Q: A lysine on one strand of the target, a KTSC domain-containing protein from Phyllobacteriaceae, faces the nanobody's CDR3. What surrounds it in this pair?

Target: MKRLALSLTILLVAAPAGAVQTYDIGNMTCSQVQSILKRDGVAQLRYNSKSNPSLPIYNRYVSGSTFCSSRSIANLATVPTRDNPSCRVKICKRFGDR

Starting nanobody: QVQLVESGGGLVQAGGSLRLSCAASGSTTSNTVTGWYRQAPGKQRELVAAIRSSGSTYYADSVKGRFTISRDNAKNTVYLQMNSLKPGDTAVYYCNLEDKRGGILYEYWGQGTQVTVSS

Structure prediction before any mutation:
Amino acid sequence: MKRLALSLTILLVAAPAGAVQTYDIGNMTCSQVQSILKRDGVAQLRYNSKSNPSLPIYNRYVSGSTFCSSRSIANLATVPTRDNPSCRVKICKRFGDR
Amino acid sequence: QVQLVESGGGLVQAGGSLRLSCAASGSTTSNTVTGWYRQAPGKQRELVAAIRSSGSTYYADSVKGRFTISRDNAKNTVYLQMNSLKPGDTAVYYCNLEDKRGGILYEYWGQGTQVTVSS
Repeated sequence: MKRLALSLTILLVAAPAGAVQTYDIGNMTCSQVQSILKRDGVAQLRYNSKSNPSLPIYNRYVSGSTFCSSRSIANLATVPTRDNPSCRVKICKRFGDR
Repeated sequence: QVQLVESGGGLVQAGGSLRLSCAASGSTTSNTVTGWYRQAPGKQRELVAAIRSSGSTYYADSVKGRFTISRDNAKNTVYLQMNSLKPGDTAVYYCNLEDKRGGILYEYWGQGTQVTVSS
């Protein structure tokens, strides 16, 4: 009688280093949002429209220009947070070709 | 640890020129972005110009054709040449350096230099 030994092979799935995580910031403080961006370099942030609270808004934000493509630079922007309706963040803005 | 020192601000007549300098002390990698920001009274800080370590440049629309950003690697200094100055260019100008080391961004700010353009 053959004994089948089930070896539990733990697959180390490396977290996708380039994957952009999405965060719902509706209940976060400005400090929490800024810490996420500093930690992750780039993140997608979800928050509700002020004029239509059932409408989600998704945008990609960055900690700085080194996280933008070579044809983009990080520009200052704001996102609404629990404690600050104008939390300062950065978003990549493409500068044009000639 | 990097420290940034801005210089070259002052009072100038409309149509005049100024050259701002941002000298960096300390070591940086070859993966940097240096930018000039400005903040006028009652306004939000805005990006004016930036230069990547690759040499690629960015300019805000309000300054294109009048301002030129450049870098002197031997002096570890970035310059903003400001020509055809207008009263609307009056602001505190800040140097910003992003230095990316091993996937981590380190950001540094100067203390600012005042530019005042009189009509």

A: That lysine is target K90, modelled in salt bridges with binder E98 and E107. The site also includes a loop from S63 to R71 and a strand carrying I73 and L76. Numbering is sequential along each chain, not an antibody scheme. Every structure and verdict here is computed, with no measured affinity behind it.

Q: Weaker or stronger: the binder with E98D?

A: Far weaker, by prediction. In CDR3, E98 lies against target G64 and S65, hydrogen-bonds to the S65 and T66 backbone, and pairs with K90. With aspartate, no reliable complex emerges. The charge is the same, so the shorter reach is the likely problem.

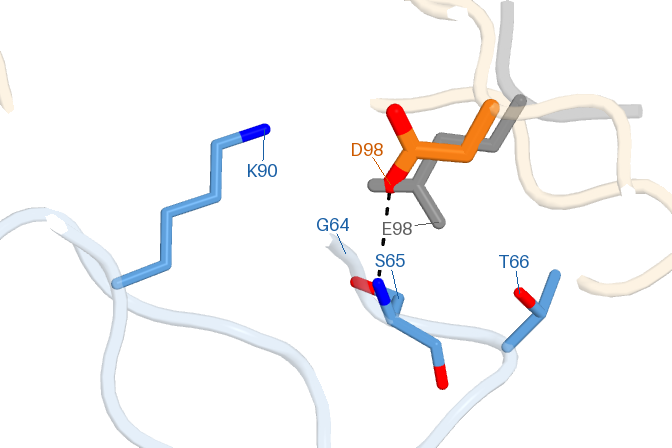
E98D beside target G64, S65, T66 and K90, with the old side chain gray, the new one orange and target residues blue. Dashes in these pictures mark polar contacts in a single prediction; the text goes by what most predictions agree on, which may be fewer bonds.

Q: Predict the consequence of K100Y for target engagement.

A: Probably stronger engagement. Both side chains at this CDR3 position rest on target T66 and F67, but an aromatic ring plausibly suits the phenylalanine better than a flexible, charged lysine does. Binder Y37 also gains a hydrogen bond to the target's A74 backbone. This candidate becomes the running best.

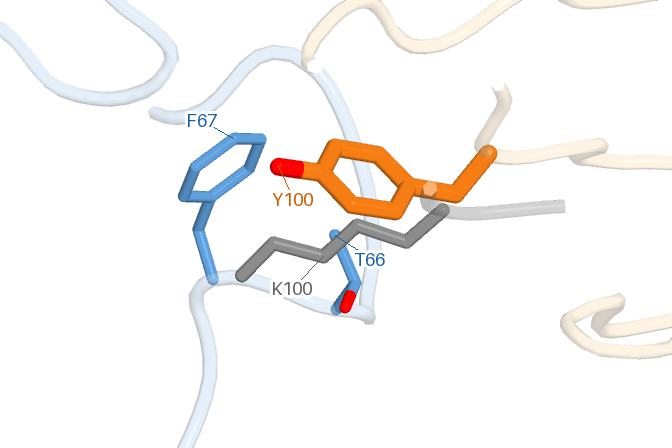
K100Y with target T66 and F67.

Q: Does A50I impair binding to the target?

A: Yes, predicted binding is severely impaired. In CDR2, either residue touches target I73, but with isoleucine, binder Y37 loses its bond to A74 and binder L47 leaves target F95. The extra bulk may push neighboring surfaces apart. Alanine stays.

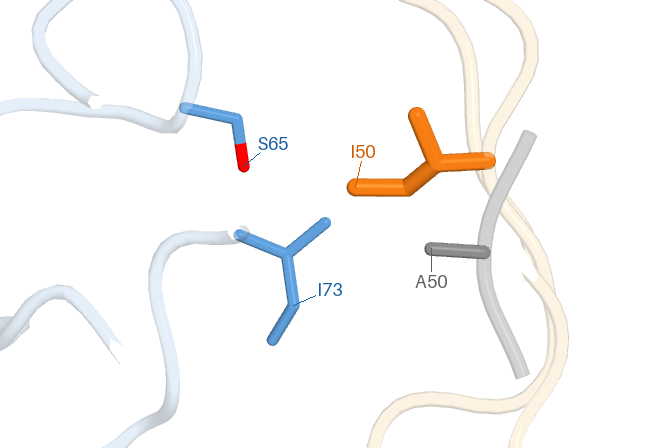
A50I with target S65 and I73.

Q: Is binding enhanced by T28I/I104T/L105I?

A: Yes, enhanced in the prediction. Position 28 in CDR1 has no lasting target contact either way. In CDR3, T104 meets target K38 as isoleucine did, while position 105 trades target S63 for F67 and keeps G64. That greasier contact could help, but no mutation can be credited separately. All three enter the running best.

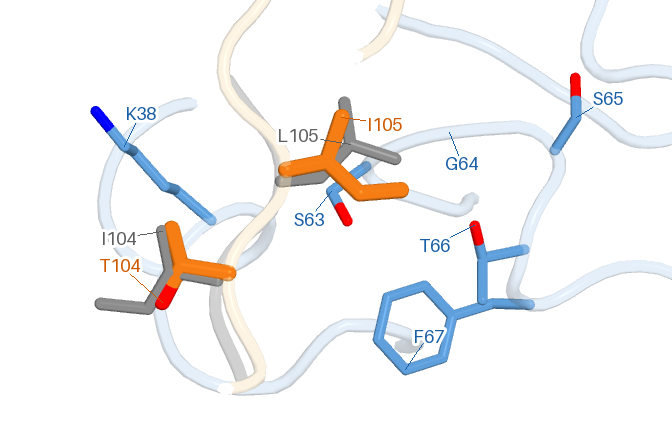
L105I and I104T with target K38, S63, G64 and F67.

Q: Weaker or stronger: the binder with Y58G/E98M/I105V?

A: Much weaker, as modelled, with no dependable placement on the target. Glycine removes a CDR2 ring that covers target R71, I73 and F95, methionine cannot form the K90 salt bridge, and valine shortens the side chain against F67. Any of these could contribute, and none is kept.

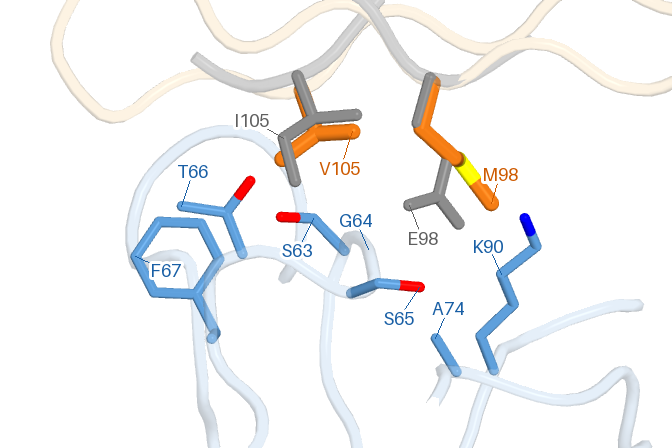
E98M and I105V, laid onto the earlier design's pose, near target G64, S65, F67 and K90.

Q: What should R52K/Y100R/I105P do to target engagement?

A: Probably weaken it greatly; the complex cannot be modelled with confidence. In CDR2, R52 hydrogen-bonds to the backbone of target S65, S69 and S72, a spread that lysine would struggle to match. Arginine at 100 returns a charge beside target F67, and proline constrains CDR3. Their effects cannot be separated, and the running best stands.

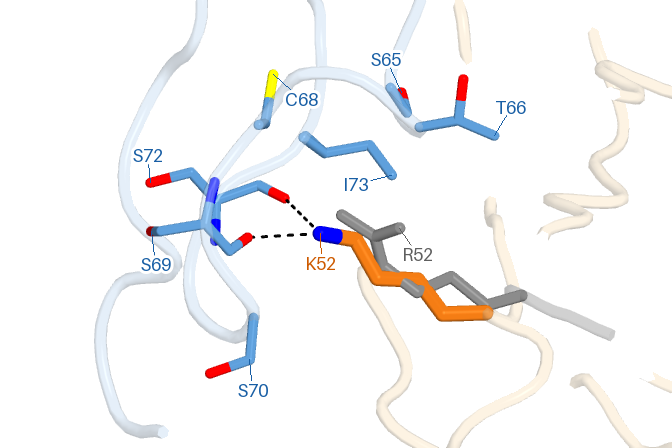
R52K with target S65, S69, S72 and I73.

Q: Does Y58M impair binding?

A: Yes, binding is expected to suffer. Methionine still reaches target R71, I73 and F95 and adds S72, but loses tyrosine's hydrogen bond to the S70 backbone. Framework residues Y37 and R45 also stop resting on target L76. A flexible chain seems an incomplete substitute for the ring, so tyrosine stays.

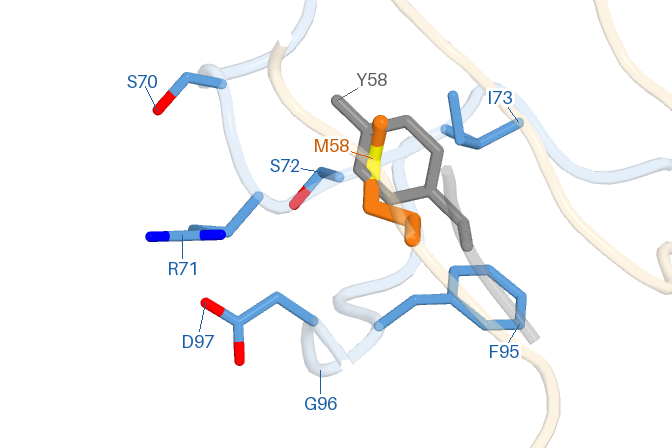
Y58M with target S70, R71, S72, I73 and F95.

Q: Is binding enhanced by Y58A?

A: No, the prediction has it diminished. Alanine touches target I73 and F95 but gives up S70 and R71, and binder R52 loses its packing against S65 and I73. The larger ring may help seat this part of CDR2. The candidate is dropped.

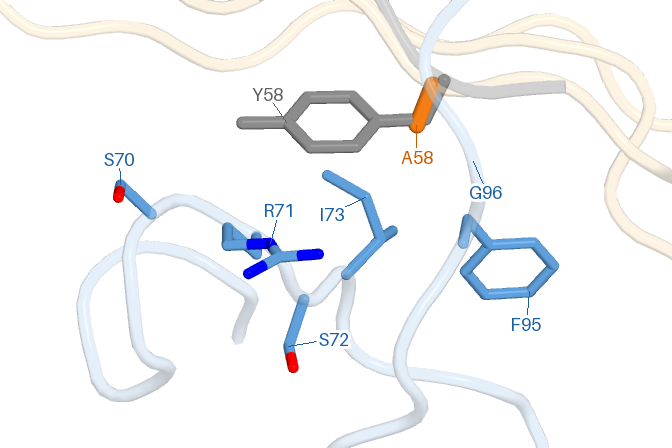
Y58A with target S70, R71, I73 and F95.

Q: Weaker or stronger: the binder with Y100F?

A: Neither, by prediction. Phenylalanine lies against target T66 and F67 just as tyrosine does, suggesting that the ring matters and the hydroxyl adds little. The running best keeps Y100.

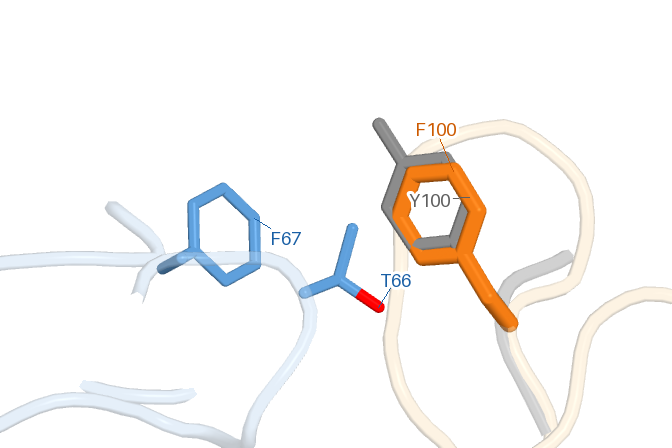
Y100F with target T66 and F67.

Q: Predict the consequence of A50T/E98S/I105G for engagement.

A: Probably far weaker engagement, with no trustworthy pose. Threonine puts a polar branch beside target I73, serine removes the charge facing K90, and glycine strips away the side chain against G64 and F67. Their individual shares are unknown, and all are discarded.

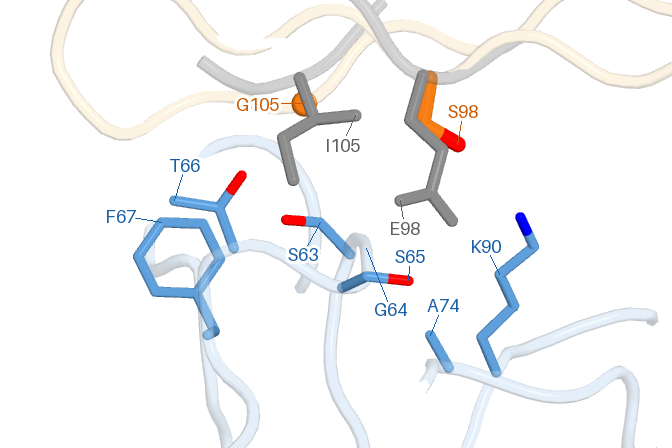
E98S and I105G, laid onto the earlier design's pose, near target G64, S65, F67 and K90.

Q: Does R52W impair binding?

A: Yes, drastically in the prediction, which yields no convincing complex. Arginine's guanidinium group can donate hydrogen bonds in several directions, suiting the backbone of target S65, S69 and S72. A bulky, rigid indole presumably cannot reproduce that arrangement. R52 remains.

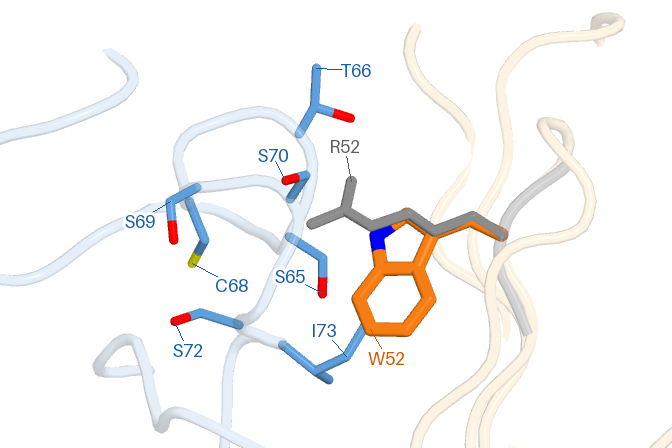
R52W, laid onto the earlier design's pose, near target S65, S69 and S72.

Q: Is binding enhanced by N96D?

A: Yes, computed binding improves. At the base of CDR3, asparagine's hydrogen bond to target K90 becomes a salt bridge, and binder L47 picks up target N75. Aspartate adds a complementary charge with almost no change in shape, which likely explains the gain. D96 joins the running best.

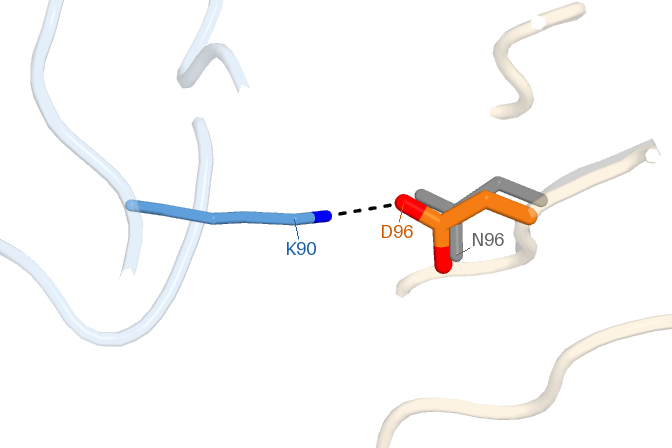
N96D with target K90.

Q: Weaker or stronger: the binder with Y59W?

A: Neither; the predictions are about level. In CDR2, tyrosine only grazes target F95. Tryptophan lies along target G96, D97 and R98, with a backbone hydrogen bond to G96, but binder Y58 loses F95 and L47 loses N75. The gains and losses may cancel, and Y59 stays.

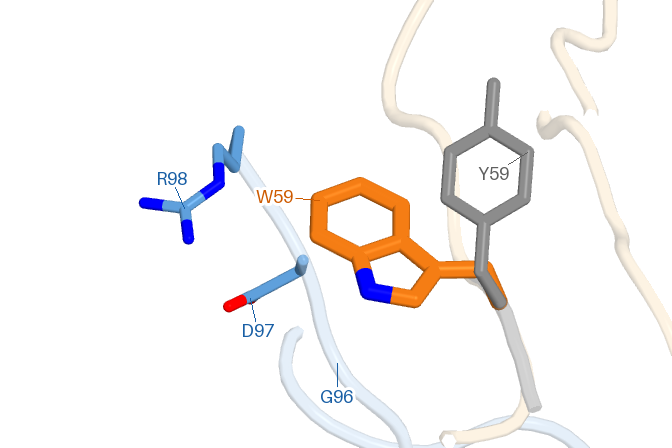
Y59W with target G96, D97 and R98.

Q: What should Y106H do to engagement?

A: Probably little. In CDR3, tyrosine leans on K38 in a target helix, whereas histidine hardly reaches it. That contact therefore seems to contribute little. The running best is unchanged.

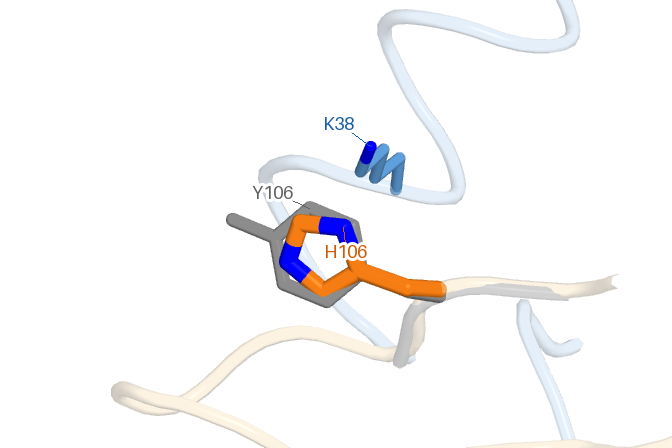
Y106H with target K38.

Q: Does E98Q impair binding?

A: Yes, predicted binding falls sharply. Glutamine keeps the contact with target G64 and the hydrogen bonds to S65, but loses close packing on S65 and the K90 salt bridge. Together with E98D, this suggests that the position needs both the charge and the length of glutamate, which is retained.

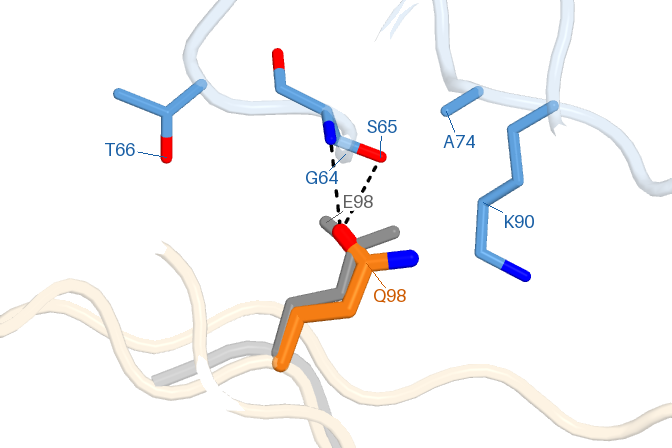
E98Q with target G64, S65 and K90.

Q: Is binding enhanced by V33L/A50I/D96Q?

A: No, it is greatly diminished in the model, and the binder shifts position. L33 in CDR1 still meets target S65, and I50 touches F95 as well as I73, but Q96 no longer holds K90. Binder Y37 loses its bonds to target A74 and L76. A50I is already costly alone, so the other mutations' roles are uncertain. None is carried forward.

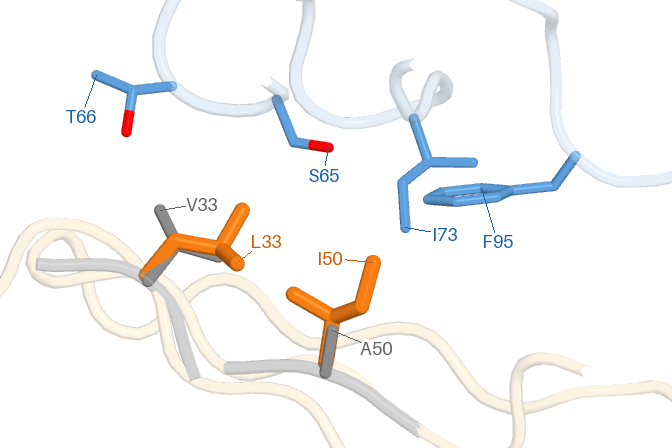
V33L and A50I near target S65, I73 and F95, with the old binder laid onto the new pose.

Q: Weaker or stronger: the binder with Y59R/E98T/Y106N?

A: Far weaker by prediction, with no well-defined complex. Positions 59 and 106, beside target F95 and K38, tolerate the other substitutions seen there. Suspicion thus falls on threonine, which lacks glutamate's reach and charge toward K90, though this candidate does not isolate it. The running best holds.

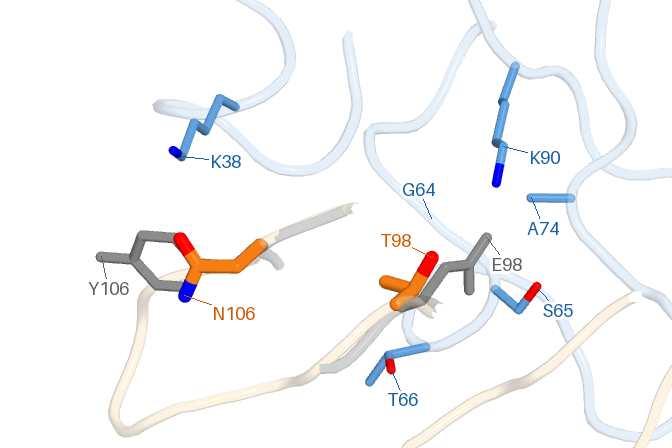
E98T and Y106N, laid onto the earlier design's pose, near target K38, S65 and K90.

Q: Predict the consequence of N31L for engagement.

A: Probably much weaker engagement. In CDR1, asparagine only brushes target T66, and leucine makes no consistent contact. Binder T32 and E98 gain hydrogen bonds to T66, while R52 loses packing on target S65 and I73, and Y37 its bond to L76. The contacts at 31 do not explain so large a drop. Asparagine stays.

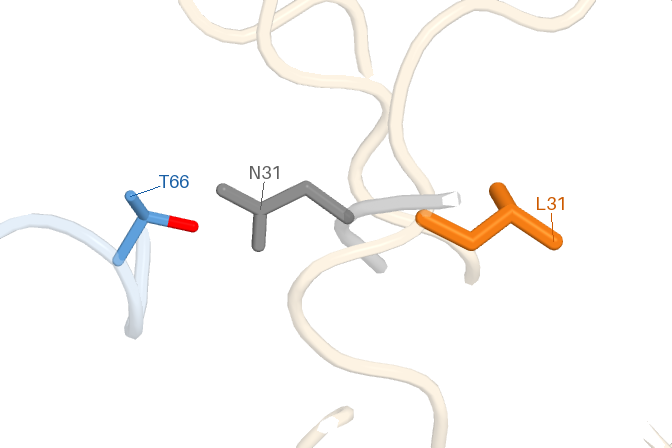
N31L with target T66.

Q: Does Y58Q impair binding?

A: Yes, the expected loss is large. Glutamine preserves the hydrogen bond to target S70 and the contacts with I73 and F95, but loses R71, and binder Y37 loses its bond to L76. The S70 bond apparently cannot make up for the ring, although it is unclear why glutamine fares worse than alanine. Tyrosine is kept.

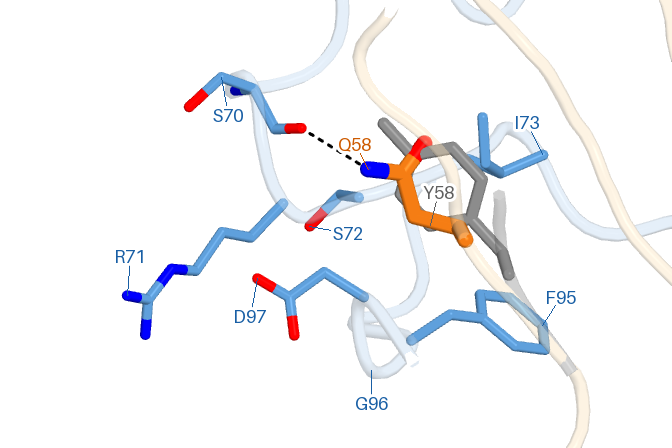
Y58Q with target S70, R71, I73 and F95.

Q: Which design is best overall?

A: The one carrying T28I/N96D/K100Y/I104T/L105I. It has a confidently modelled interface and is predicted to bind far better than the starting nanobody.

Final nanobody: QVQLVESGGGLVQAGGSLRLSCAASGSITSNTVTGWYRQAPGKQRELVAAIRSSGSTYYADSVKGRFTISRDNAKNTVYLQMNSLKPGDTAVYYCDLEDYRGGTIYEYWGQGTQVTVSS

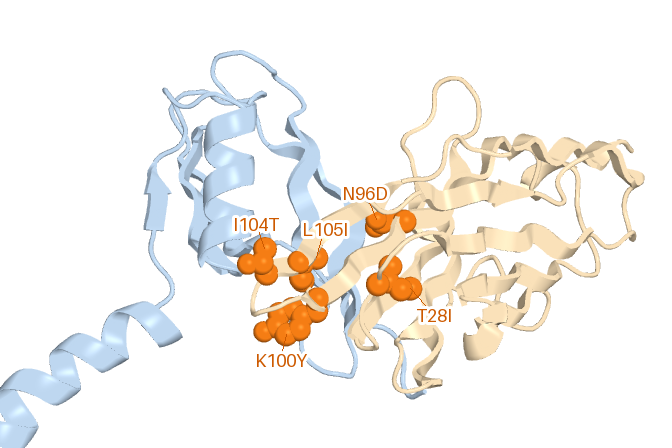
The whole final complex, with the target pale blue, the binder pale orange and side chains that differ from the start as orange spheres.

Q: What does this target want from a binder?

A: The predictions favor acidic side chains around target K90: aspartate at binder 96 and glutamate at 98, alongside E107. For target T66 and F67, they favor an aromatic ring at 100, either tyrosine or phenylalanine. I105 also meets F67, though its own benefit is unproven.

In CDR2, they favor arginine at 52 to bond with the target backbone, a small alanine at 50 against I73, and tyrosine at 58 across R71, I73 and F95. Framework residues Y37, R45, L47 and W109 cover the target strand from I73 to L76, though no candidate varies them.

Positions 59 and 106 appear to allow some freedom. The predictions argue against shortening or neutralizing E98, crowding position 50, replacing R52 or the ring at 58, and putting leucine at 31, even though that position scarcely meets the target.